The target is the Mlr0862 protein from an unclassified Aureimonas, possibly just one domain of it.

Target sequence: MVKKGFETDATIDDQATSLAIEGLSFVASDTVLFNRFLRLTGLELENLRDAAGEPAFLAGVLDFIIGDETTLEEFAAHAGVRPQDVAAARRAFGTDYAESFS

Starting nanobody, numbered sequentially along the chain: QVQLQESGGGLVQAGGSLRLSCAASGNIDNALVMGWYRQAPGKERELVAGILYGRGSFYADSVKGRFTISRDNAKNTVYLQMNSLKPEDTAVYYCAVMLINEDSERPVEFYWGQGTQVTVSS

Predicted structure:
């Protein structure tokens, strides 16, 4: 069961940010996964740091992880959380930058 | 290659303050994330505070308002100012840096310090 994931906006944002950073670390530590992340998001190494300044960047990392069941399960195990906790963190970023590509 | 060396840990009474330093040798200009983690006995390592390039600093709930992360680019050093310390802040504190490499074989590298002990007595 996903524990209550919403208290105050600041609390939720920081927890979701922390998990998303762990997600970025997880993705970036596997070259095949990282290359797929860059390809699916349209990012390149040269602009990755500039992109990190955008609010959508961390939400995009979580979206990438959630979009593949194996990746999600492996990340959740790595981070010591449940897959549902990852989904809750994504929702804490809000909906404004989900799926703007289609 | 980068080496990270933490300093500034020690024993302090509750309510006191400490300032941790993480001096980097080597180039960290390409860092995407710089931060501090901690691990208390019997607990999982947890993120305490970090700086994401372009976004700024972020904090765990348990330390927000008490801890401040900062960077001195001239000294190639990241700091963690810890105020209003509590016994539950007792842990080994680790500095960590995630670097973006332009080398295509290893586009991201992670570096960790060896840790510095912080002990807060009642």
């Amino acid at each position: 069961m996903v524990k209550k994931g919403f208290e105050t906006d600041a609390t939720i944002d920081d927890q979701a940010t922390s998990l998303a950073i762990e997600g970025l670390s997880f993705v970036a530590s596997d070259t095949v996964l990282f290359n797929r992340f860059l390809r699916l998001t349209g990012l390149e190494l040269e602009n990755l740091r500039d992109a990190a300044g955008e609010p959508a960047f961390l939400a995009g990392v979580l979206d990438f992880i959630i979009g593949d069941e194996t990746t999600l399960e492996e990340f959740a195990a790595h981070a010591g959380v449940r897959p549902q906790d990852v989904a809750a963190a994504r929702r804490a970023f809000g909906t404004d930058y989900a799926e703007s590509f289609s | 290659q980068v080496q990270l060396q933490e300093s500034g840990g020690g024993l302090v009474q509750a309510g006191g303050s400490l300032r941790l330093s993480c001096a980097a040798s080597g180039n960290i200009d390409n860092a995407l994330v710089m931060g501090w983690y901690r691990q208390a006995p019997g607990k999982e390592r947890e993120l305490v505070a970090g700086i994401l390039y372009g976004r700024g600093s972020f904090y765990a709930d348990s330390v927000k308002g008490r801890f401040t992360i900062s960077r001195d680019n001239a000294k190639n050093t990241v700091y963690l100012q810890m105020n209003s310390l509590k016994p539950e802040d007792t842990a080994v504190y680790y500095c960590a840096v995630m670097l973006i490499n332009e080398d295509s074989e290893r586009p991201v590298e992670f570096y960790w310090g060896q840790g510095t002990q912080v002990t807060v007595s009642s």

All structures and outcomes here are computed predictions, not laboratory measurements.

## Round 1

Q: What happens when the binder takes Asn30 to Tyr in CDR1, Arg55 to Tyr in CDR2 and Met98 to Ile in CDR3?

A: The variant scores below the starting design. Originally, Asn30 grazes the target's Arg49, Arg55 rests on its Gly53, and Met98 packs against its Leu24 and Ser25. The variant cannot be placed reliably on the target, so contacts cannot explain the loss.

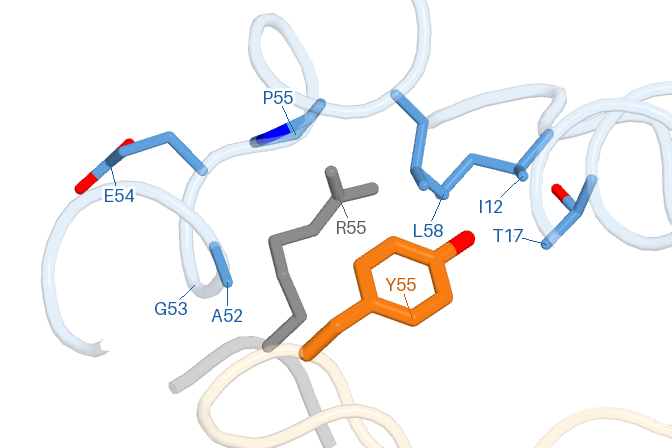
Arg55 to Tyr near the target's Thr17, Gly53 and Leu58, with the old side chain gray, the new one orange and target residues blue. The close-ups each come from a single predicted structure, whose polar contacts are dashed; some don't hold up in repeat predictions, and the text doesn't count them.

## Round 2

Q: How about Arg55 to Gly, with Met98 to Leu and Phe110 to Ile in CDR3?

A: This is a large predicted loss. The starting Phe110 lies against the target's Ser25, Ala28 and Ser29, but the variant's pose is again too uncertain to read. Both rounds replace Arg55 and Met98, which casts suspicion on them without isolating either.

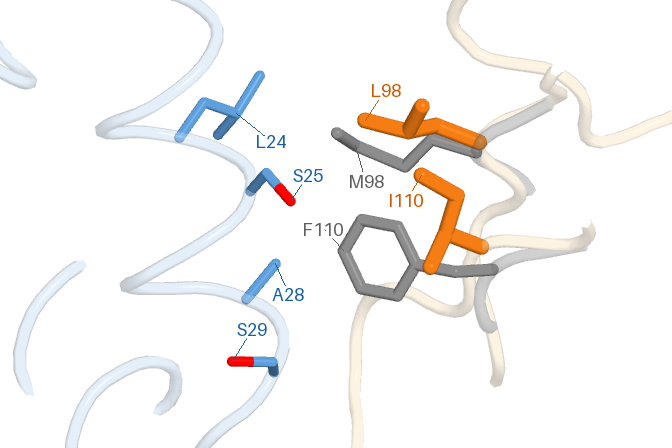
Met98 to Leu and Phe110 to Ile, overlaid on the earlier design's pose, beside the target's Leu24, Ser25, Ala28 and Ser29.

## Round 3

Q: What does Phe110 to Thr do alone?

A: It is predicted to be helpful, and becomes the working design. The ring's packing on the target's Ser25, Ala28 and Ser29 gives way to a light touch on Ser25. Less contact does better here, perhaps because a small polar side chain suits this serine-bearing surface.

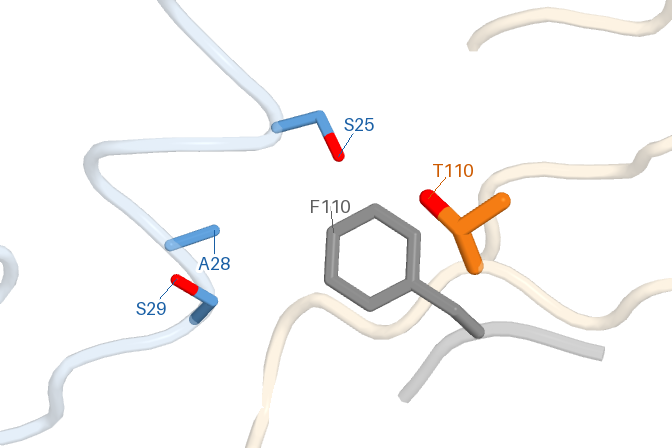
Phe110 to Thr beside the target's Ser25, Ala28 and Ser29.

## Round 4

Q: How do Asn30 to Ile and Leu32 to Arg in CDR1 fare with Tyr53 to Ala in CDR2?

A: They score far below the working design. Arg32 forms a salt bridge with the target's Asp50 and a hydrogen bond to the backbone of its Arg49, but also puts positive charge near that arginine. Meanwhile, the binder's backbone hydrogen bonds from positions 29 and 30 to Arg49 disappear, as does Tyr53's packing on it. Disturbing this cluster probably outweighs the new salt bridge.

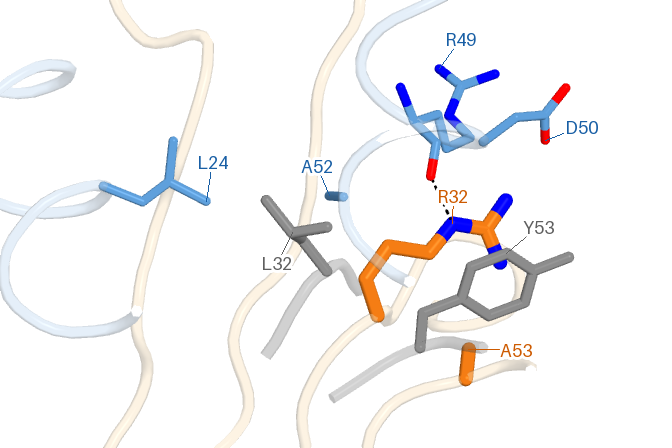
Leu32 to Arg and Tyr53 to Ala near the target's Arg49, Asp50 and Ala52.

## Round 5

Q: What comes of Ile28 to Leu in CDR1, plus Leu52 to Ile and Tyr53 to His in CDR2?

A: A predicted gain, and all three carry forward. The binder's Ile52 packs on the target's Ile21 and Ala52, where the leucine met its Leu58. His53 keeps the tyrosine's packing on the target's Arg49 and adds a hydrogen bond to it. Position 28 makes no lasting contact either way, so the CDR2 pair is the likelier source.

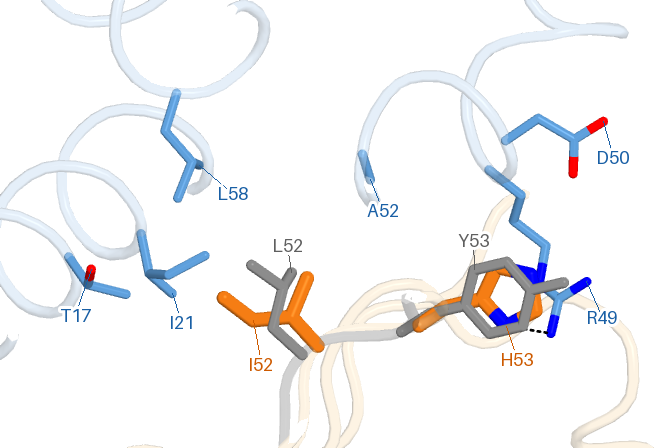
Tyr53 to His and Leu52 to Ile near the target's Ile21, Arg49, Ala52 and Leu58.

## Round 6

Q: What about Phe58 to Leu in CDR2, with Arg106 to Ile and Val108 to Met in CDR3?

A: The set is predicted to be very harmful. Met108 keeps valine's contacts with the target's Ala28 and Phe34 and reaches its Leu24 and Leu48 too. However, the binder's Leu58 only skims the target's Thr17 and Ile21, where phenylalanine packed, and Ile106 loses arginine's light touch on its Ser29 and Thr31. The extra hydrophobic reach apparently does not compensate.

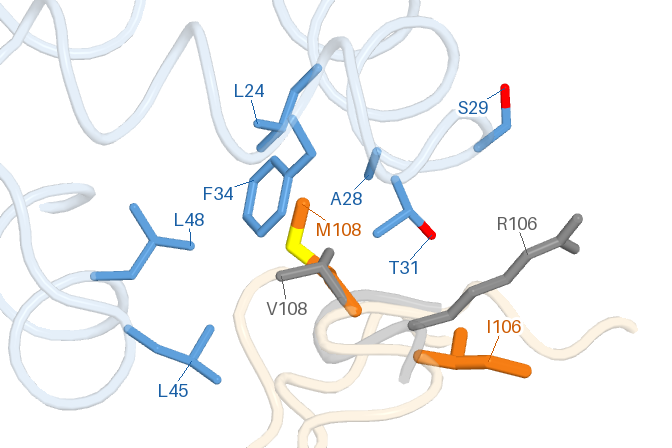
Val108 to Met and Arg106 to Ile near the target's Leu24, Ala28, Ser29 and Phe34.

## Round 7

Q: Does Leu32 to Ile matter by itself?

A: It is predicted to be harmless, with no clear benefit, and is not kept. Leucine packs on the target's Leu48 and Arg49, while isoleucine brushes its Leu48 and Ala52. The position seems to accept either hydrophobic shape.

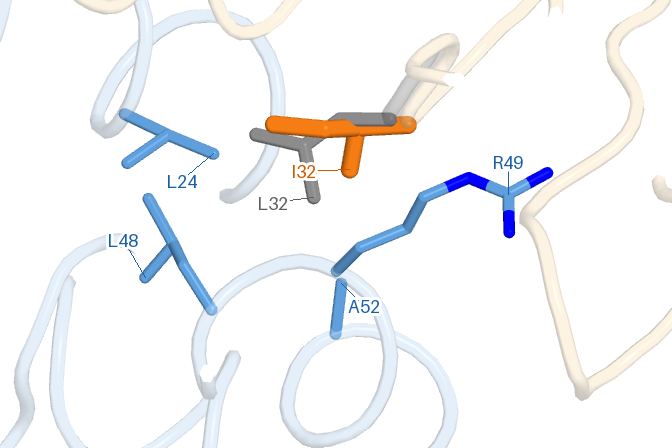
Leu32 to Ile beside the target's Leu48, Arg49 and Ala52.

## Round 8

Q: And if Leu32 to Ile comes with Val33 to Ala in CDR1 and Phe58 to Ile?

A: This scores above the working design and replaces it. Ile32 now packs on the target's Leu48 and Arg49, Ala33 eases away from its Ile21, and Ile58 trades Ile21 for the target's Asp14 while staying on Thr17 and Ser18. The binder's Arg55 gains a salt bridge to Asp14, and His53 a hydrogen bond to the target's Asp50, although CDR3 gives up some packing. Smaller side chains may let CDR2 settle closer, but no one substitution can take the credit.

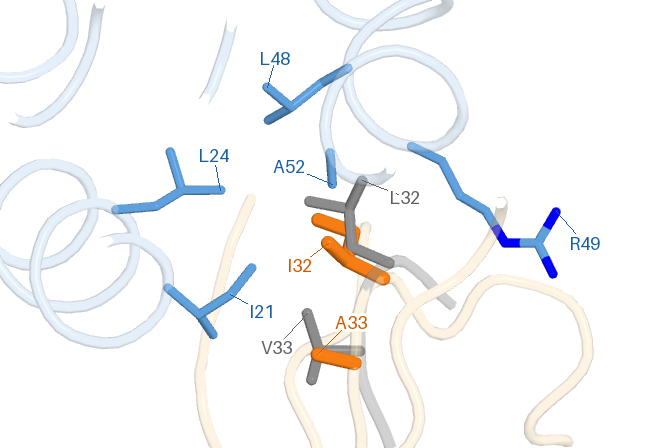
Leu32 to Ile and Val33 to Ala near the target's Ile21, Leu48 and Arg49.

## Round 9

Q: Where do Ile32 to Leu, Ala33 to Ser and Arg106 to Ser lead?

A: To a large predicted loss. Ser106 lacks the hydrogen bond that Arg106 now makes to the backbone of the target's Ser29. Leu32 stays on the target's Arg49 but leaves its Leu48, and Ser33 sets a polar group near its hydrophobic Ile21. Since round 7 found leucine and isoleucine comparable, the serines are the likelier causes.

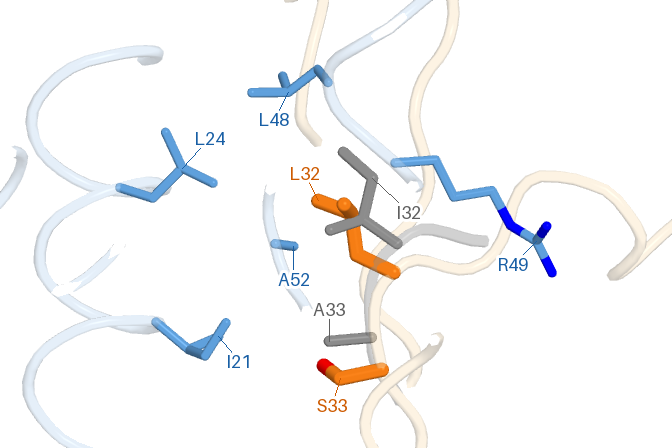
Ile32 to Leu and Ala33 to Ser near the target's Ile21, Leu48 and Arg49.

## Round 10

Q: What is the effect of Arg55 to Lys, Arg106 to Glu and Thr110 to Ala?

A: The variant scores far below the working design. Lys55 rests on the target's Thr17 and Gly53, without arginine's salt bridge to Asp14 or hydrogen bond to Thr17, so positive charge alone does not preserve them. Glu106 loses the bond to the target's Ser29 backbone, and Ala110 the one that Thr110 now makes to its Ser25. Any of these could contribute.

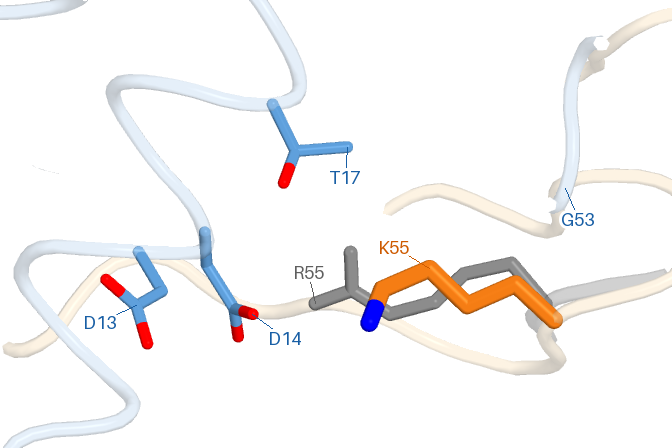
Arg55 to Lys near the target's Asp14, Thr17 and Gly53.

## Round 11

Q: How does the binder take Ile52 to Phe, Arg55 to Met and Arg106 to Gln?

A: They are predicted to be very harmful. Phe52 retains the target's Ile21 and Ala52, and both it and Met55 pack on the target's Leu58. Yet both arginines' polar contacts vanish, along with hydrogen bonds from the binder's Ala31 and His53 to the target's Arg49. Added packing seems a poor exchange for them.

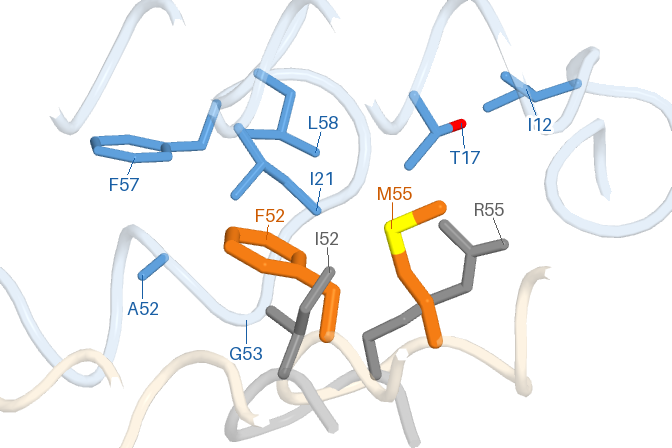
Ile52 to Phe and Arg55 to Met near the target's Thr17, Ile21, Ala52 and Leu58.

## Round 12

Q: What does Asn30 to Ser change?

A: It scores level with the working design, and Asn30 stays. Both small polar side chains only graze the target's Arg49, so little appears to be at stake.

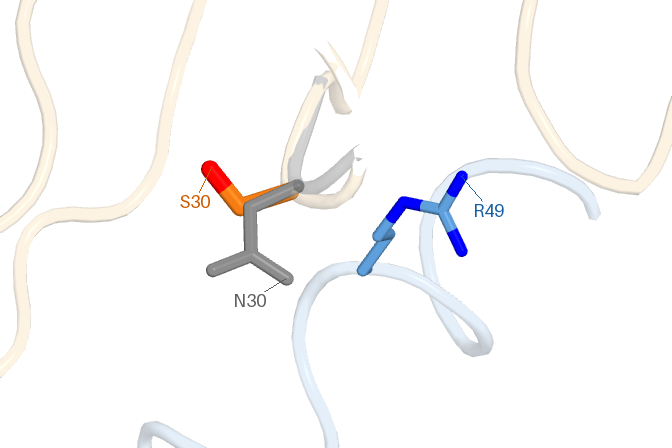
Asn30 to Ser beside the target's Arg49.

## Round 13

Q: And its CDR1 neighbor, Asp29 to Gly?

A: This is predicted to be harmless, and is not adopted. The hydrogen bond to the target's Arg49 comes from the binder's backbone, so glycine makes it too. The acidic side chain looks dispensable.

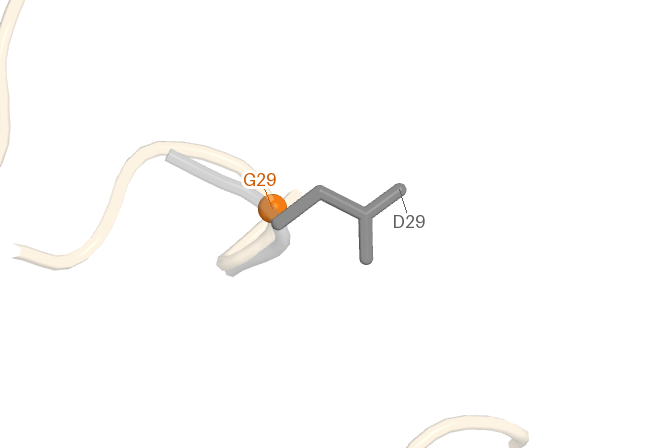
A close-up of Asp29 to Gly.

## Round 14

Q: What follows from Ile52 to Thr alone?

A: A large predicted loss. Isoleucine packs on the target's Ile21 and Ala52, whereas the threonine variant has no dependable pose. Threonine is similarly branched but smaller and polar, which suggests this spot needs hydrophobic packing.

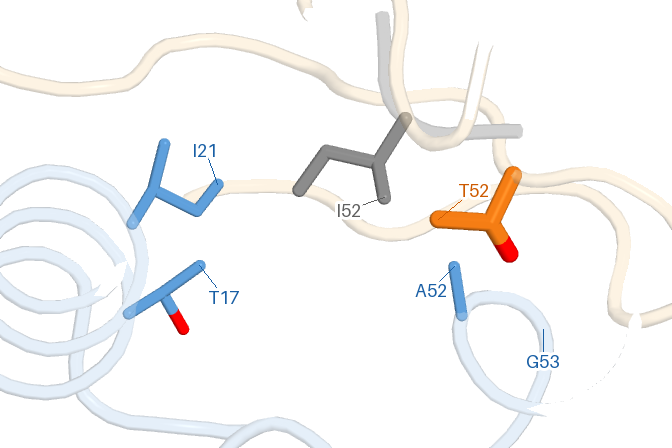
Ile52 to Thr near the target's Ile21 and Ala52.

## Round 15

Q: How do Arg55 to Gly, Arg106 to Pro and Val108 to Ile work together?

A: They score far below the working design. Ile108 adds the target's Leu45 to valine's Ala28 and Phe34 contacts, and Pro106 packs on its Ala28 and Ser29. But proline loses the hydrogen bond to Ser29, and Gly55 cannot reach the target's Asp14 or Thr17. As in round 11, the missing arginines are plausible causes.

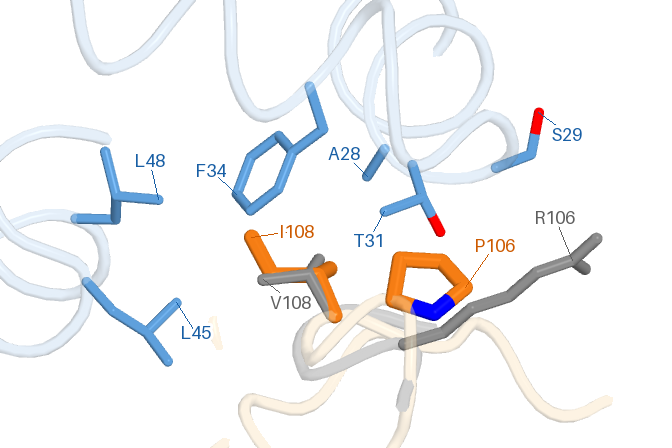
Val108 to Ile and Arg106 to Pro near the target's Ala28, Ser29, Phe34 and Leu45.

## Round 16

Q: What happens with Asp29 to Trp, His53 to Pro and, in CDR3, Pro107 to Tyr?

A: The combination is predicted to be very harmful. Pro53 loses histidine's hydrogen bonds to the target's Arg49, Asp50 and Gly53 backbone, and Trp29 loses the backbone bond to Arg49. Tyr107 packs on the target's Phe34 and Leu45 just as proline does, so the damage more likely lies around Arg49.

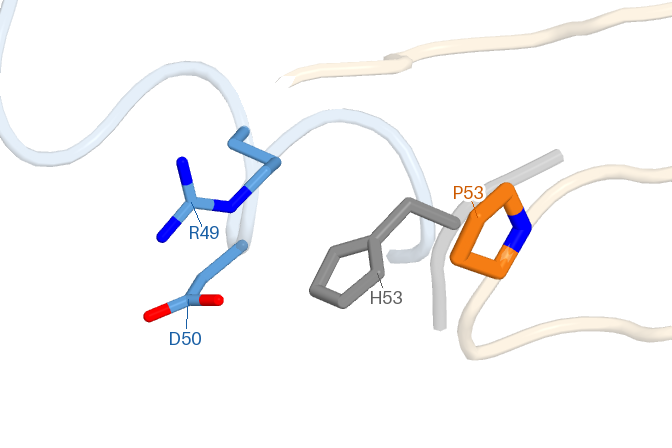
His53 to Pro beside the target's Arg49 and Asp50.

## The overall best

The best design comes from round 8 and scores far above the start, with a confidently predicted interface. It carries Ile28 to Leu, Leu32 to Ile, Val33 to Ala, Leu52 to Ile, Tyr53 to His, Phe58 to Ile and Phe110 to Thr.

Final sequence: QVQLQESGGGLVQAGGSLRLSCAASGNLDNAIAMGWYRQAPGKERELVAGIIHGRGSIYADSVKGRFTISRDNAKNTVYLQMNSLKPEDTAVYYCAVMLINEDSERPVETYWGQGTQVTVSS

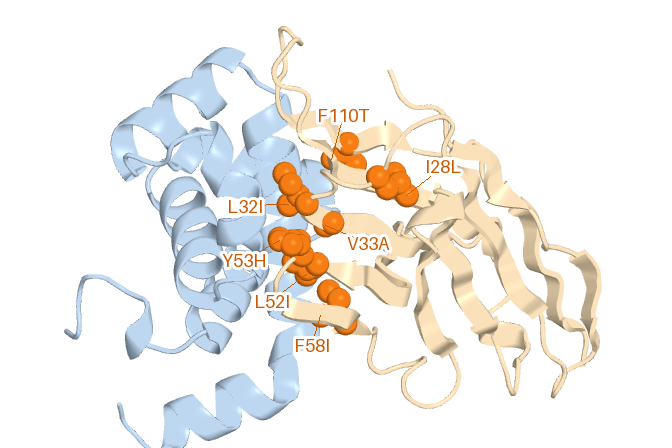
The whole final complex, with the target pale blue, the binder pale orange and side chains that differ from the start as orange spheres.

## What this target wants

The predictions favor hydrophobic packing on the target's helices, combined with well-placed polar bonds. The binder's position 52 wants a medium hydrophobic side chain such as isoleucine against the target's Ile21 and Ala52. Around the target's Arg49, the favored arrangement is CDR1 backbone hydrogen bonds, leucine or isoleucine at 32, and His53, which also bonds to the target's Asp50.

Arg55 and Lys64 pair with the target's Asp14, with Ile58 packed alongside and a small Ala33 near its Ile21. In CDR3, Met98, Pro107 and Val108 cover the target's Leu24, Phe34 and Leu45, while Arg106 and a small polar Thr110 bond to its Ser29 and Ser25.

The predictions argue most directly against threonine at 52. They also discourage positive charge at 32, proline at 53 and replacing Arg55 or Arg106, though those changes only ever come in combinations. Positions 29 and 30 tolerate the small substitutes tried, and extra packing is no guarantee of a predicted gain.